The target is a TfoX N-terminal domain-containing protein from Chloroflexota.

Target sequence: MIQRTQYRRKAVAKEEASKANRKWRPAPDELVRTFEQALQQLPEATRRKMFGYPCAFAGGHMFTGIHQESMFLRLSDEDRAAFLELDGASRFEPSPGRVMHEYVVVPEAMLGSEEQLDLWFQKAFAYAKSLPPKPPKKRRSKRAR

Starting antibody Fv, with each chain numbered sequentially: VH: QVQLQESGAEVMKPGASVKISCKATGYISTDSETEWMKQRPGGGLEYIGEIYISNGETYYNEKFKGKATFTADTSSNTAYMQLSSLTSEDSAVYYCAREEGETQYWGQGTTLTVSS VL: DIELTQSPATLSVTPGDSVSLSCRASQSVEFFLHWYQQKSHEPPRLLIKYISTLASGIPSRFSGSGSGTDFTLSINSVETEDFGMYFCGQANSESITFGGGTKLEIK

This is the structural model for those sequences.
């Protein structure tokens, strides 16, 4: 098994080096569709793309988005504490050592539950709305005309 | 090959209005925002705002509300920015930018000169 | 608005030197901090996104680091094509803001 062991060690080293380089990768199509579907309940949210990754704002504050294969939410301290007790939940760490204090990653199991995802999107939206507004809310068409 | 083509340079008098266009050619989706930036001579970049071409949704930096107005034509994949009540402070190069996948494309810039 | 302060305003260097450019935010921008390069008479181009991720086609001599409010763009062994303006920009808020820029010029 010496040859398989050497191959595995070499493969692991390559994967670790690739992660350290933090290469951009397109978000999975199904993750994007799930994100867009969850945002349908929040028509006041402003949708954007940031270098190919969708995200959303409320009251001038980002509250959700996708980065690579992860969907993240910005939550209040109380909601974040509750969220992190869920199986598979984690803090958002988009690159090694960069923990995003107020953000969590949606666990894989929740992506299959429209009800749970809708609940937590509502909580993230409410938190963003509770923060001091930076710009005024957009008014569709009033300023575009 | 994706390109953003802006309308040509403009020389305008104070008080006038001008409309700058930004047309995407090549393969680029209409489901991304067209962002607008201002750059005065020797100065940094200022974000004016953006428009989502497919549905006309807009966002304006507070500094430019009442100055800039965005519109779009989905069928020609073109975004427009109108600047009203021009003053010498509006003399600048104006850029549009869009994204396709991870790639960000910028127009060549539209030079606006407002002179009395 | 989130203010971005870049320093120094100008760096005069010889090709082959290694340099670091600073960007400081008035409040946390998380990892939504990006770097742009602008050569004379050209539009800006995206150089680095999300603090440290090189944009497509950008040489590996460029790197980004930092967190929260303090960010650094590093150029290892400056080449003649690297001279120009460098801007940081943040997208943690809906109203994107840019730093005032650092001019990298030949000594």
């Amino acid at each position: 098994m010496i040859q398989r062991t050497q191959y595995r060690r070499k493969a692991v080293a390559k994967e670790e080096a690739s992660k350290a380089n933090r290469k951009w990768r397109p978000a999975p199509d199904e993750l994007v569709r799930t994100f867009e579907q969850a945002l349908q309940q929040l028509p006041e949210a402003t949708r954007r793309k940031m270098f190919g990754y969708p995200c959303a704002f409320a009251g001038g504050h980002m509250f959700t988005g996708i980065h690579q294969e992860s969907m993240f939410l910005r939550l209040s301290d109380e909601d974040r504490a509750a969220f992190l007790e869920l199986d598979g939940a984690s803090r958002f760490e988009p690159s090694p050592g960069r923990v995003m204090h107020e953000y969590v990653v949606v666990p894989e199991a929740m992506l299959g539950s429209e009800e749970q995802l809708d609940l937590w999107f509502q909580k993230a939206f409410a938190y963003a709305k509770s923060l001091p507004p930076k710009p005024p809310k957009k008014r569709r068409s009033k300023r575009a005309r | 090959q994706v390109q953003l083509q802006e309308s040509g340079a403009e020389v305008m008098k104070p008080g006038a209005s001008v409309k700058i266009s930004c047309k995407a050619t090549g393969y680029i989706s209409t489901d991304s925002e067209t962002e607008w930036m201002k750059q005065r001579p020797g100065g940094g970049l200022e974000y004016i705002g953006e428009i989502y071409i497919s549905n006309g949704e807009t966002y304006y930096n507070e500094k430019f509300k009442g100055k800039a107005t965005f519109t779009a034509d989905t069928s020609s994949n073109t975004a427009y920015m109108q600047l009203s009540s021009l003053t010498s402070e509006d003399s600048a190069v104006y850029y549009c930018a869009r994204e396709e996948g991870e790639t960000q494309y910028w127009g060549q810039g539209t030079t606006l000169t407002v002179s009395s | 608005d989130i203010e971005l302060t870049q320093s120094p305003a100008t760096l005069s260097v010889t090709p082959g030197d290694s340099v670091s450019l600073s960007c400081r935010a008035s409040q946390s921008v998380e990892f939504f901090l990006h770097w742009y390069q602008q050569k004379s008479h050209e539009p800006p181009r995206l150089l680095i996104k999300y603090i440290s991720t090189l944009a497509s086609g950008i040489p590996s001599r460029f790197s980004g680091s930092g967190s929260g409010t303090d960010f650094t763009l590093s150029i290892n062994s400056v080449e003649t094509e690297d001279f120009g303006m460098y801007f940081c920009g943040q997208a943690n808020s809906e109203s994107i803001t840019f730093g005032g820029g650092t001019k990298l010029e030949i000594k």

All structures and binding effects described here come from computation, not from measurement.

## Variant 1: heavy-chain Gly101

Here's what heavy-chain p.Gly101Arg is predicted to do: it leaves affinity about unchanged. In CDR-H3, glycine grazes target Trp24, Phe51 and Gly52, and arginine only brushes Trp24 and Pro26. The binder shifts, gaining some contacts but losing hydrogen bonds to the target backbone, and these effects may cancel. We keep the starting design.

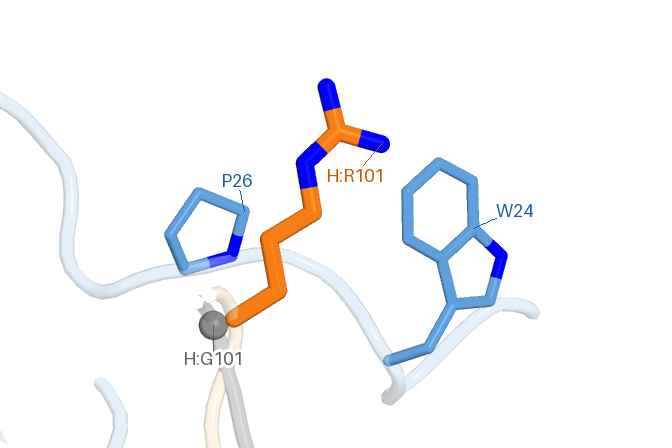
Heavy-chain p.Gly101Arg near target Trp24 and Pro26, with the old binder overlaid on the new pose (old side chain gray, new orange, target residues blue). Throughout, dashed lines are the polar contacts of just the one model drawn; the discussion ignores those that don't recur across predictions.

## Variant 2: light-chain Phe31 and Ser93

With light-chain p.Phe31Val/p.Ser93Pro installed, the binder is expected to prove far inferior. Phe31 in CDR-L1 nestles against target His67, Phe92, Pro94 and Met100, whereas Ser93 in CDR-L3 makes little contact. The variant cannot be placed reliably. Valine may underfill that largely hydrophobic patch, or proline may distort its loop.

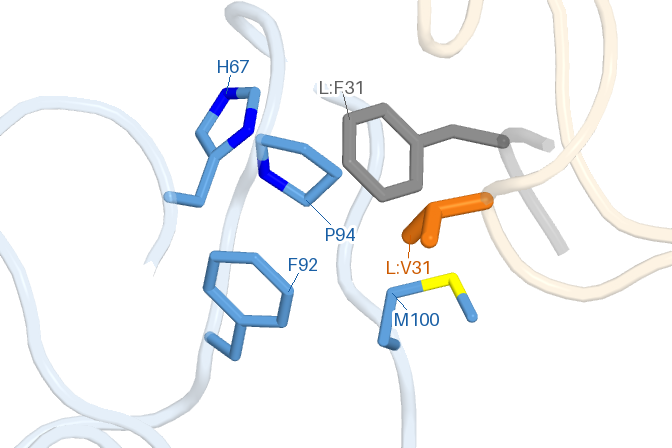
Light-chain p.Phe31Val with target His67, Phe92, Pro94 and Met100.

## Variant 3: light-chain positions 92 to 94

After light-chain p.Asn92Pro/p.Ser93Gly/p.Glu94Ser, the binder shows a predicted loss in affinity. Glu94 lies against target Thr46, Phe57 and Gly60 and hydrogen-bonds to Thr46, Arg48 and Gly60; serine hardly reaches the target. In the shifted pose, light-chain Pro92 meets target Met50 and Phe57, and the Gly93 backbone bonds to target Arg48, but this apparently does not compensate.

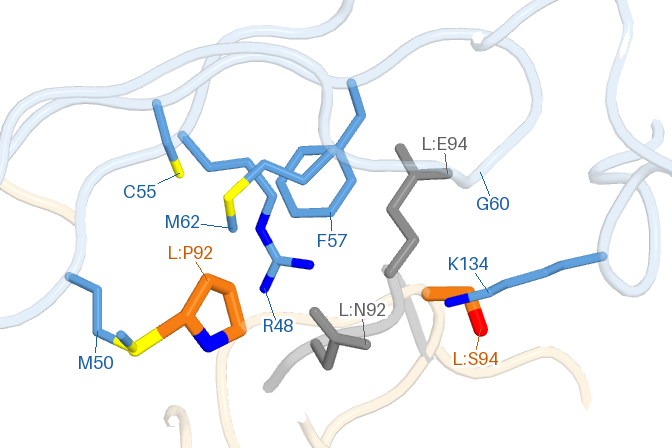
Light-chain p.Asn92Pro/p.Glu94Ser with target Arg48, Met50, Phe57 and Gly60.

## Variant 4: light-chain Phe31

Here's what light-chain p.Phe31His does: it sharply lowers computed affinity. No dependable pose emerges, so histidine's contacts are unknown. Because this substitution stands alone, it shows that position 31 matters. The patch around target Phe92, Pro94 and Met100 probably prefers a large nonpolar ring to a smaller polar one.

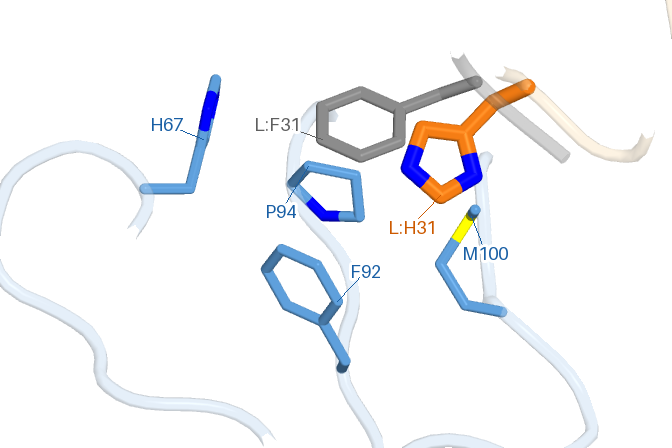
Light-chain p.Phe31His overlaid on the earlier pose, with target His67, Phe92, Pro94 and Met100.

## Variant 5: heavy-chain Glu102 and light-chain Glu94

With heavy-chain p.Glu102Gly and light-chain p.Glu94Lys installed, the binder is predicted to be far superior, and it becomes the best design so far. Glu102 rests against target Trp24, which glycine only skims. Lys94 loses the hydrogen bond to target Thr46 but keeps the other contacts of glutamate and adds a bond to the target Arg47 backbone, despite sitting near the like charge of Arg48.

The pose shifts: heavy-chain Glu35 gains a salt bridge to target Arg48, and heavy-chain Tyr52 meets target Arg47. Better seating on this basic strand may explain the gain, though neither substitution can be credited alone.

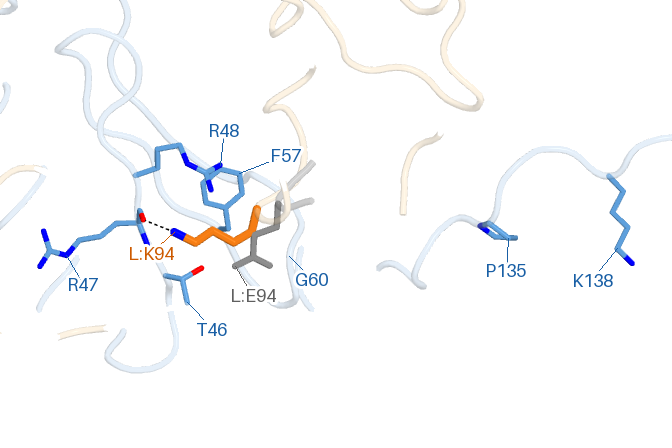
Light-chain p.Glu94Lys with target Thr46, Arg47, Arg48, Phe57 and Gly60.

## Variant 6: heavy-chain Asn55 and Glu99, light-chain His34

After heavy-chain p.Asn55Glu/p.Glu99Tyr and light-chain p.His34Ile, modelled affinity falls far below that of the best design so far. Asn55 scarcely contacts target Arg47, but Glu99 and His34 both press against target Phe51, and Glu99 also bonds to the target Gly52 backbone. The new pose is uncertain, so disruption around Phe51 is only a plausible explanation.

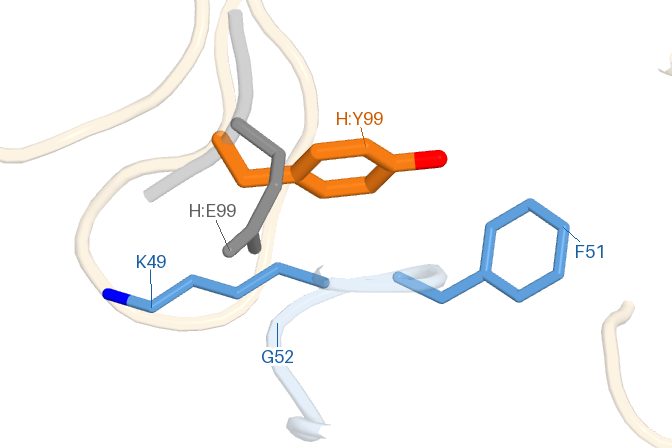
Heavy-chain p.Glu99Tyr with target Lys49, Phe51 and Gly52.

## Variant 7: light-chain Ile51

Here's what light-chain p.Ile51Tyr is expected to do: it lowers affinity. Isoleucine in CDR-L2 lies against target Arg98, and tyrosine keeps that contact while adding a hydrogen bond. The contacts do not explain the loss. Notice that an extra hydrogen bond does not guarantee improvement.

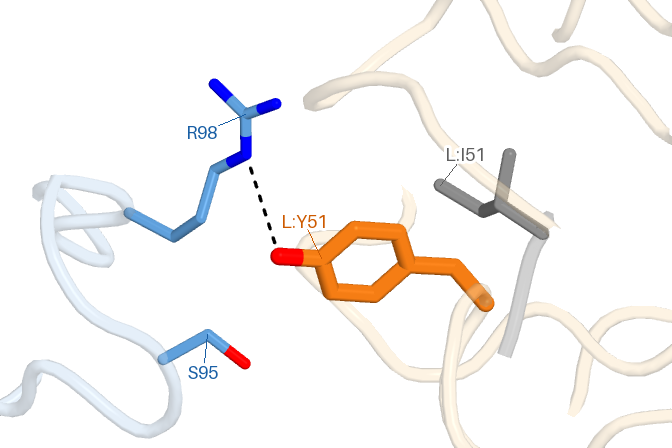
Light-chain p.Ile51Tyr with target Ser95 and Arg98.

## Variant 8: heavy-chain Tyr52

With heavy-chain p.Tyr52Arg installed, the binder is predicted to be roughly equivalent, and the change is not kept. Tyrosine in CDR-H2 leans on target Arg47 and bonds to its backbone; arginine instead puts a positive charge beside it. Meanwhile, heavy-chain Asp31 no longer sits close to target Glu36, so one repulsion may simply replace another.

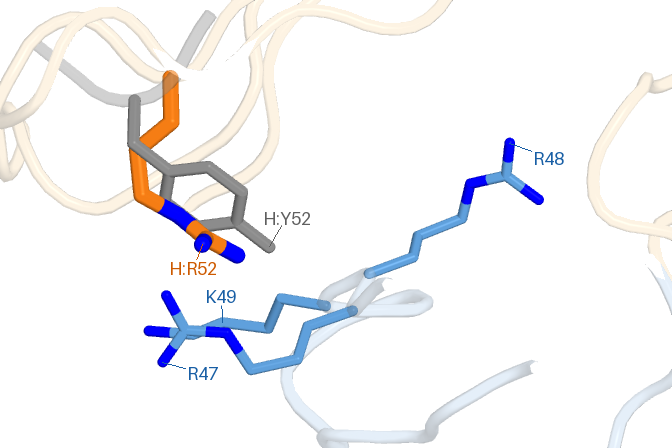
Heavy-chain p.Tyr52Arg with target Arg47, Arg48 and Lys49.

## Variant 9: heavy-chain Glu33

After heavy-chain p.Glu33Gln, the binder shows a predicted gain in affinity, and we carry it forward. In CDR-H1, glutamine retains glutamate's contact with target Arg48 and its hydrogen bond to the Lys49 backbone, which needs no charge. Heavy-chain Glu99 gains contact with target Met50 and a bond to the Phe51 backbone, while heavy-chain Glu35 loses its salt bridge. The benefit may therefore be indirect.

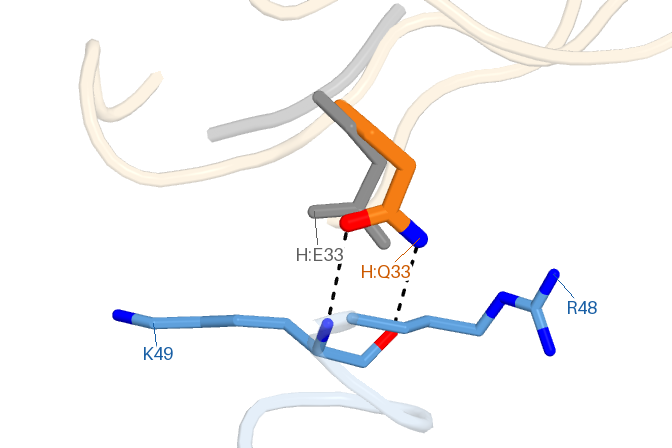
Heavy-chain p.Glu33Gln with target Arg48 and Lys49.

## Variant 10: heavy-chain Glu99, light-chain His34 and Asn92

Here's what heavy-chain p.Glu99Trp and light-chain p.His34Arg/p.Asn92Tyr do together: they greatly reduce predicted affinity. Asn92 makes only glancing contacts, whereas Glu99 and His34 both sit against target Phe51. No trustworthy pose results. Bulkier residues may crowd Phe51, although, as in variant 6, the individual effects cannot be separated.

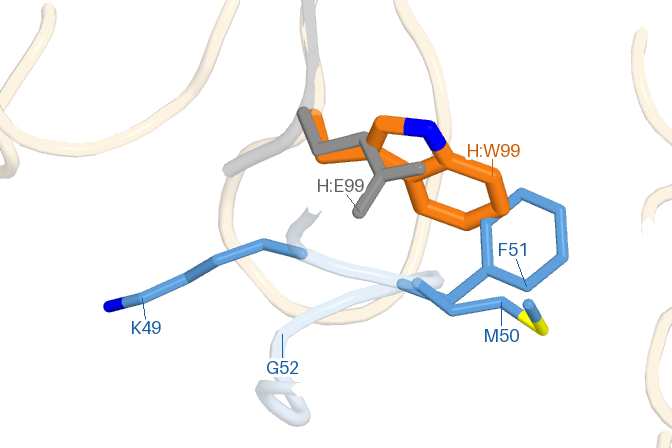
Heavy-chain p.Glu99Trp overlaid on the earlier pose, with target Lys49, Met50, Phe51 and Gly52.

## Variant 11: heavy-chain Glu99

With heavy-chain p.Glu99Gly installed, the binder is expected to be far weaker. Glutamate contacts target Met50 and Phe51 and hydrogen-bonds to the backbone of Phe51 and Gly52. The glycine variant cannot be positioned with confidence. Position 99 is now isolated: removing its side chain probably costs an anchor and may also loosen CDR-H3.

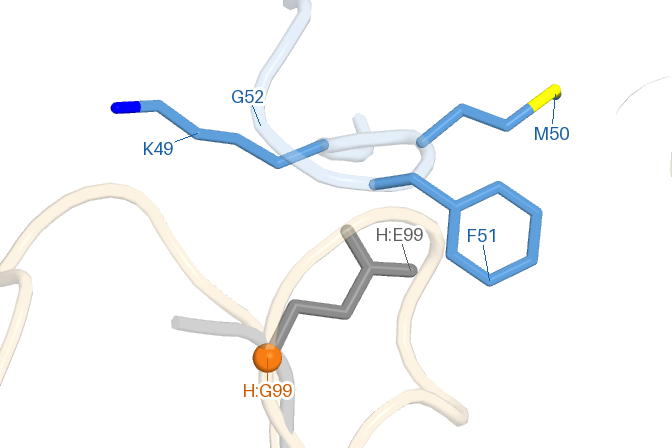
Heavy-chain p.Glu99Gly overlaid on the earlier pose, with target Lys49, Met50, Phe51 and Gly52.

## Variant 12: light-chain Phe32 and Leu54

After light-chain p.Phe32Met/p.Leu54Tyr, the binder loses computed affinity relative to the best design so far. Phe32 spans target Met50, Met62, Phe72 and Met100, while methionine reaches only Met50 and Met62. Light-chain position 54 goes from no lasting contact to brushing target Arg22. Poorer filling of the hydrophobic patch seems the likelier cause.

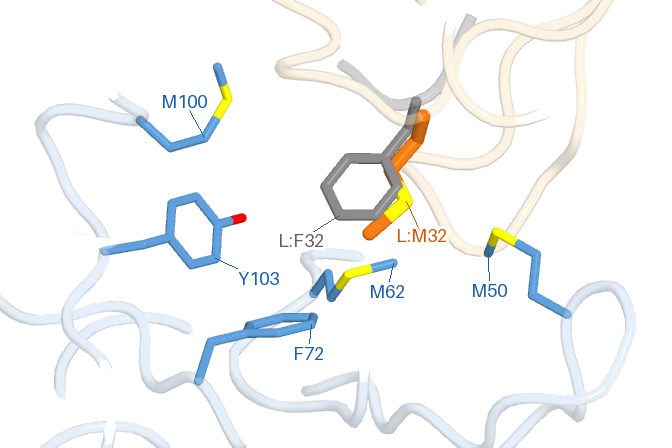
Light-chain p.Phe32Met with target Met50, Met62, Phe72 and Met100.

## Variant 13: light-chain Tyr50, Leu54 and Ala91

Here's what light-chain p.Tyr50Asp/p.Leu54Ile/p.Ala91Leu is predicted to do: it lowers affinity steeply. Tyr50 covers target Met50, Phe51 and His67 and bonds to the Met50 backbone; aspartate merely grazes His67, and the pose moves. Light-chain Ile54 is peripheral, and Leu91 contacts target Met50 as alanine does. The probable problem is a short, charged side chain replacing a ring on a mostly nonpolar surface.

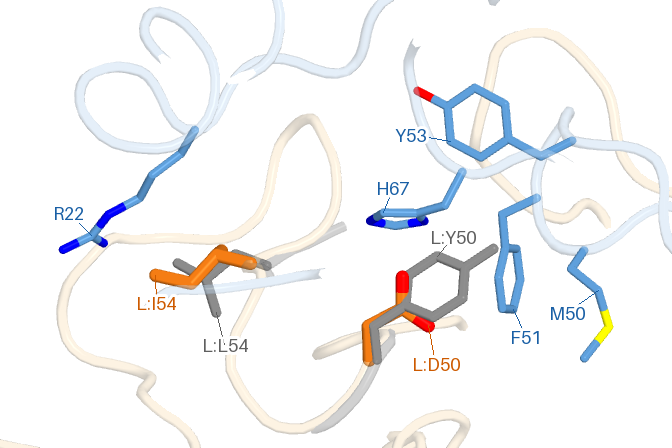
Light-chain p.Tyr50Asp/p.Leu54Ile with target Arg22, Met50, Phe51, Tyr53 and His67.

## Variant 14: heavy-chain Tyr52 and Gly101, light-chain Asn92

With heavy-chain p.Tyr52Trp/p.Gly101Asn and light-chain p.Asn92Ile installed, the binder is predicted to be superior and becomes the best design so far. Where tyrosine contacts target Arg47, tryptophan spreads across Arg47, Arg48 and Lys49; broad aromatic faces suit long cationic side chains. Light-chain Ile92 forms a backbone-to-backbone hydrogen bond with target Met62, which asparagine only skims. Heavy-chain position 101 remains marginal. Either the wider packing or the new bond could contribute.

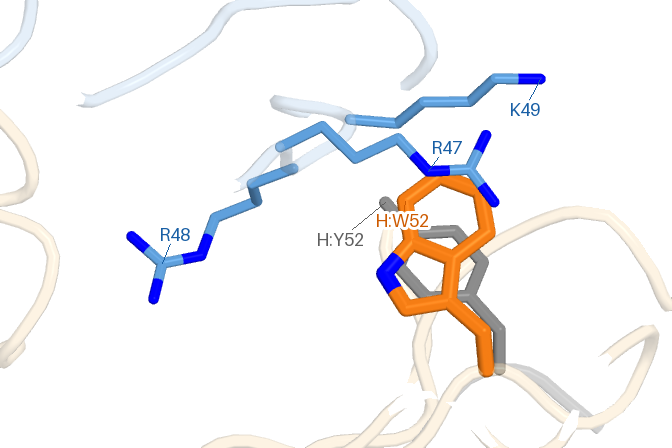
Heavy-chain p.Tyr52Trp with target Arg47, Arg48 and Lys49, the old binder overlaid on the new pose.

## Variant 15: heavy-chain Asn101, light-chain Leu54 and Ala91

After heavy-chain p.Asn101Ser and light-chain p.Leu54Glu/p.Ala91Tyr, modelled affinity is about level with the best design so far, which we retain. Positions 101 and 54 hardly engage the target before or after, and Tyr91 keeps alanine's contact with target Met50. This apparent tolerance of bulk at light-chain position 91 supports suspecting the loss of Tyr50 in variant 13.

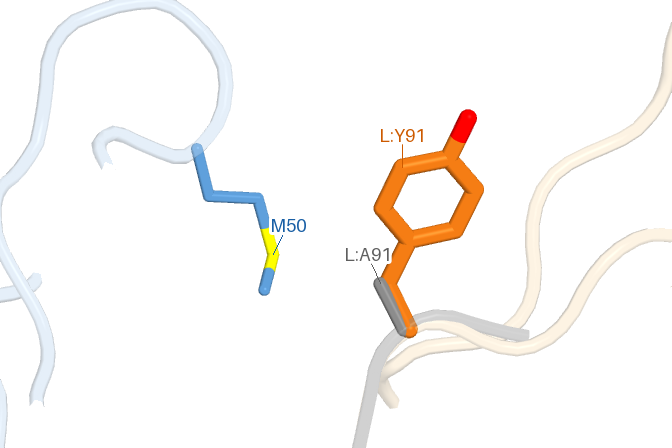
Light-chain p.Ala91Tyr with target Met50.

## Variant 16: heavy-chain Ser32, Glu50 and Trp52

Here's what heavy-chain p.Ser32Ile/p.Glu50Lys/p.Trp52Thr does: it severely weakens predicted binding. Ser32 only brushes target Lys49, but Glu50 forms a salt bridge with target Arg48, and Trp52 covers the basic strand. The variant has no reliable pose. Lysine plausibly turns attraction into repulsion, while threonine removes the aromatic surface.

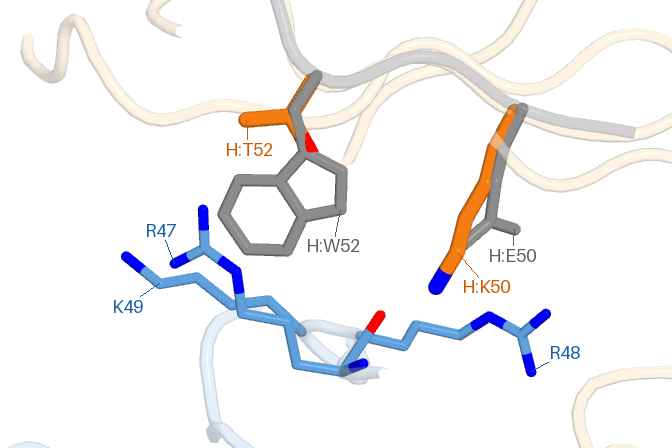
Heavy-chain p.Glu50Lys/p.Trp52Thr overlaid on the earlier pose, with target Arg47, Arg48 and Lys49.

## Variant 17: light-chain Ser52, Leu54 and Ser56

With light-chain p.Ser52Thr/p.Leu54Arg/p.Ser56Gly installed, the binder is expected to prove about equivalent, and the substitutions are not adopted. Position 52 still grazes target Arg98, position 54 loses a faint contact with target Asn21, and position 56 has no persistent partner either way. This stretch of CDR-L2 seems to contribute little.

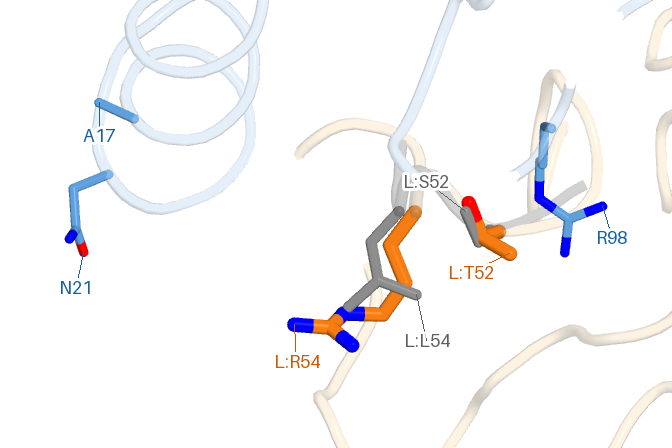
Light-chain p.Ser52Thr/p.Leu54Arg with target Ala17, Asn21 and Arg98.

## What the predictions favor

The best design overall is variant 14, predicted to bind far better than the start, with a confidently modelled interface. It carries heavy-chain p.Glu33Gln/p.Tyr52Trp/p.Gly101Asn/p.Glu102Gly and light-chain p.Asn92Ile/p.Glu94Lys.

Final sequence: VH: QVQLQESGAEVMKPGASVKISCKATGYISTDSQTEWMKQRPGGGLEYIGEIWISNGETYYNEKFKGKATFTADTSSNTAYMQLSSLTSEDSAVYYCAREENGTQYWGQGTTLTVSS VL: DIELTQSPATLSVTPGDSVSLSCRASQSVEFFLHWYQQKSHEPPRLLIKYISTLASGIPSRFSGSGSGTDFTLSINSVETEDFGMYFCGQAISKSITFGGGTKLEIK

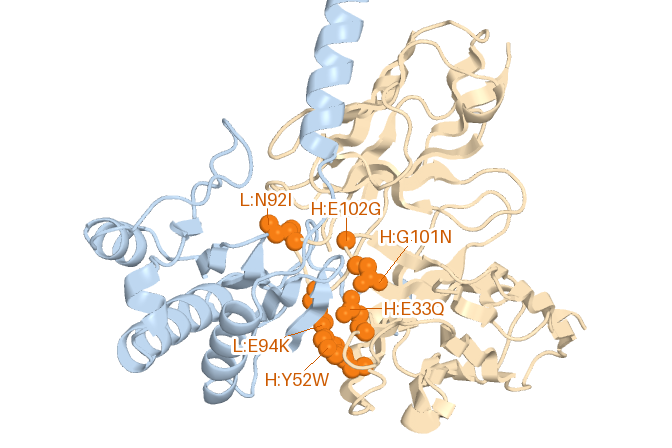
The final complex, with the target pale blue, the binder pale orange and side chains that differ from the start as orange spheres.

On the target's hydrophobic surface, the predictions favor light-chain aromatics: Phe31 against target Phe92 and Pro94, Phe32 against target Met50, Met62 and Phe72, and Tyr50 against target Met50 and Phe51. Around target Phe51, they favor heavy-chain Glu99 bonding to the backbone, with light-chain His34 alongside.

Along target Arg47 to Lys49, they favor a heavy-chain combination of acidic Glu50, neutral Gln33 and broad Trp52, although arginine can stand in for tyrosine at 52. Small heavy-chain Gly102 and long light-chain Lys94 are favored as a pair. Among these preferences, light-chain Phe31 and heavy-chain Gln33 and Glu99 rest on single substitutions; the others are inferred from combinations.

The predictions argue against shrinking the light-chain aromatics or making them more polar, replacing heavy-chain Glu99, reversing the charge of heavy-chain Glu50, or putting tyrosine at light-chain position 51. Heavy-chain position 101 and light-chain positions 52, 54 and 56 appear tolerant, but seem to offer little to gain.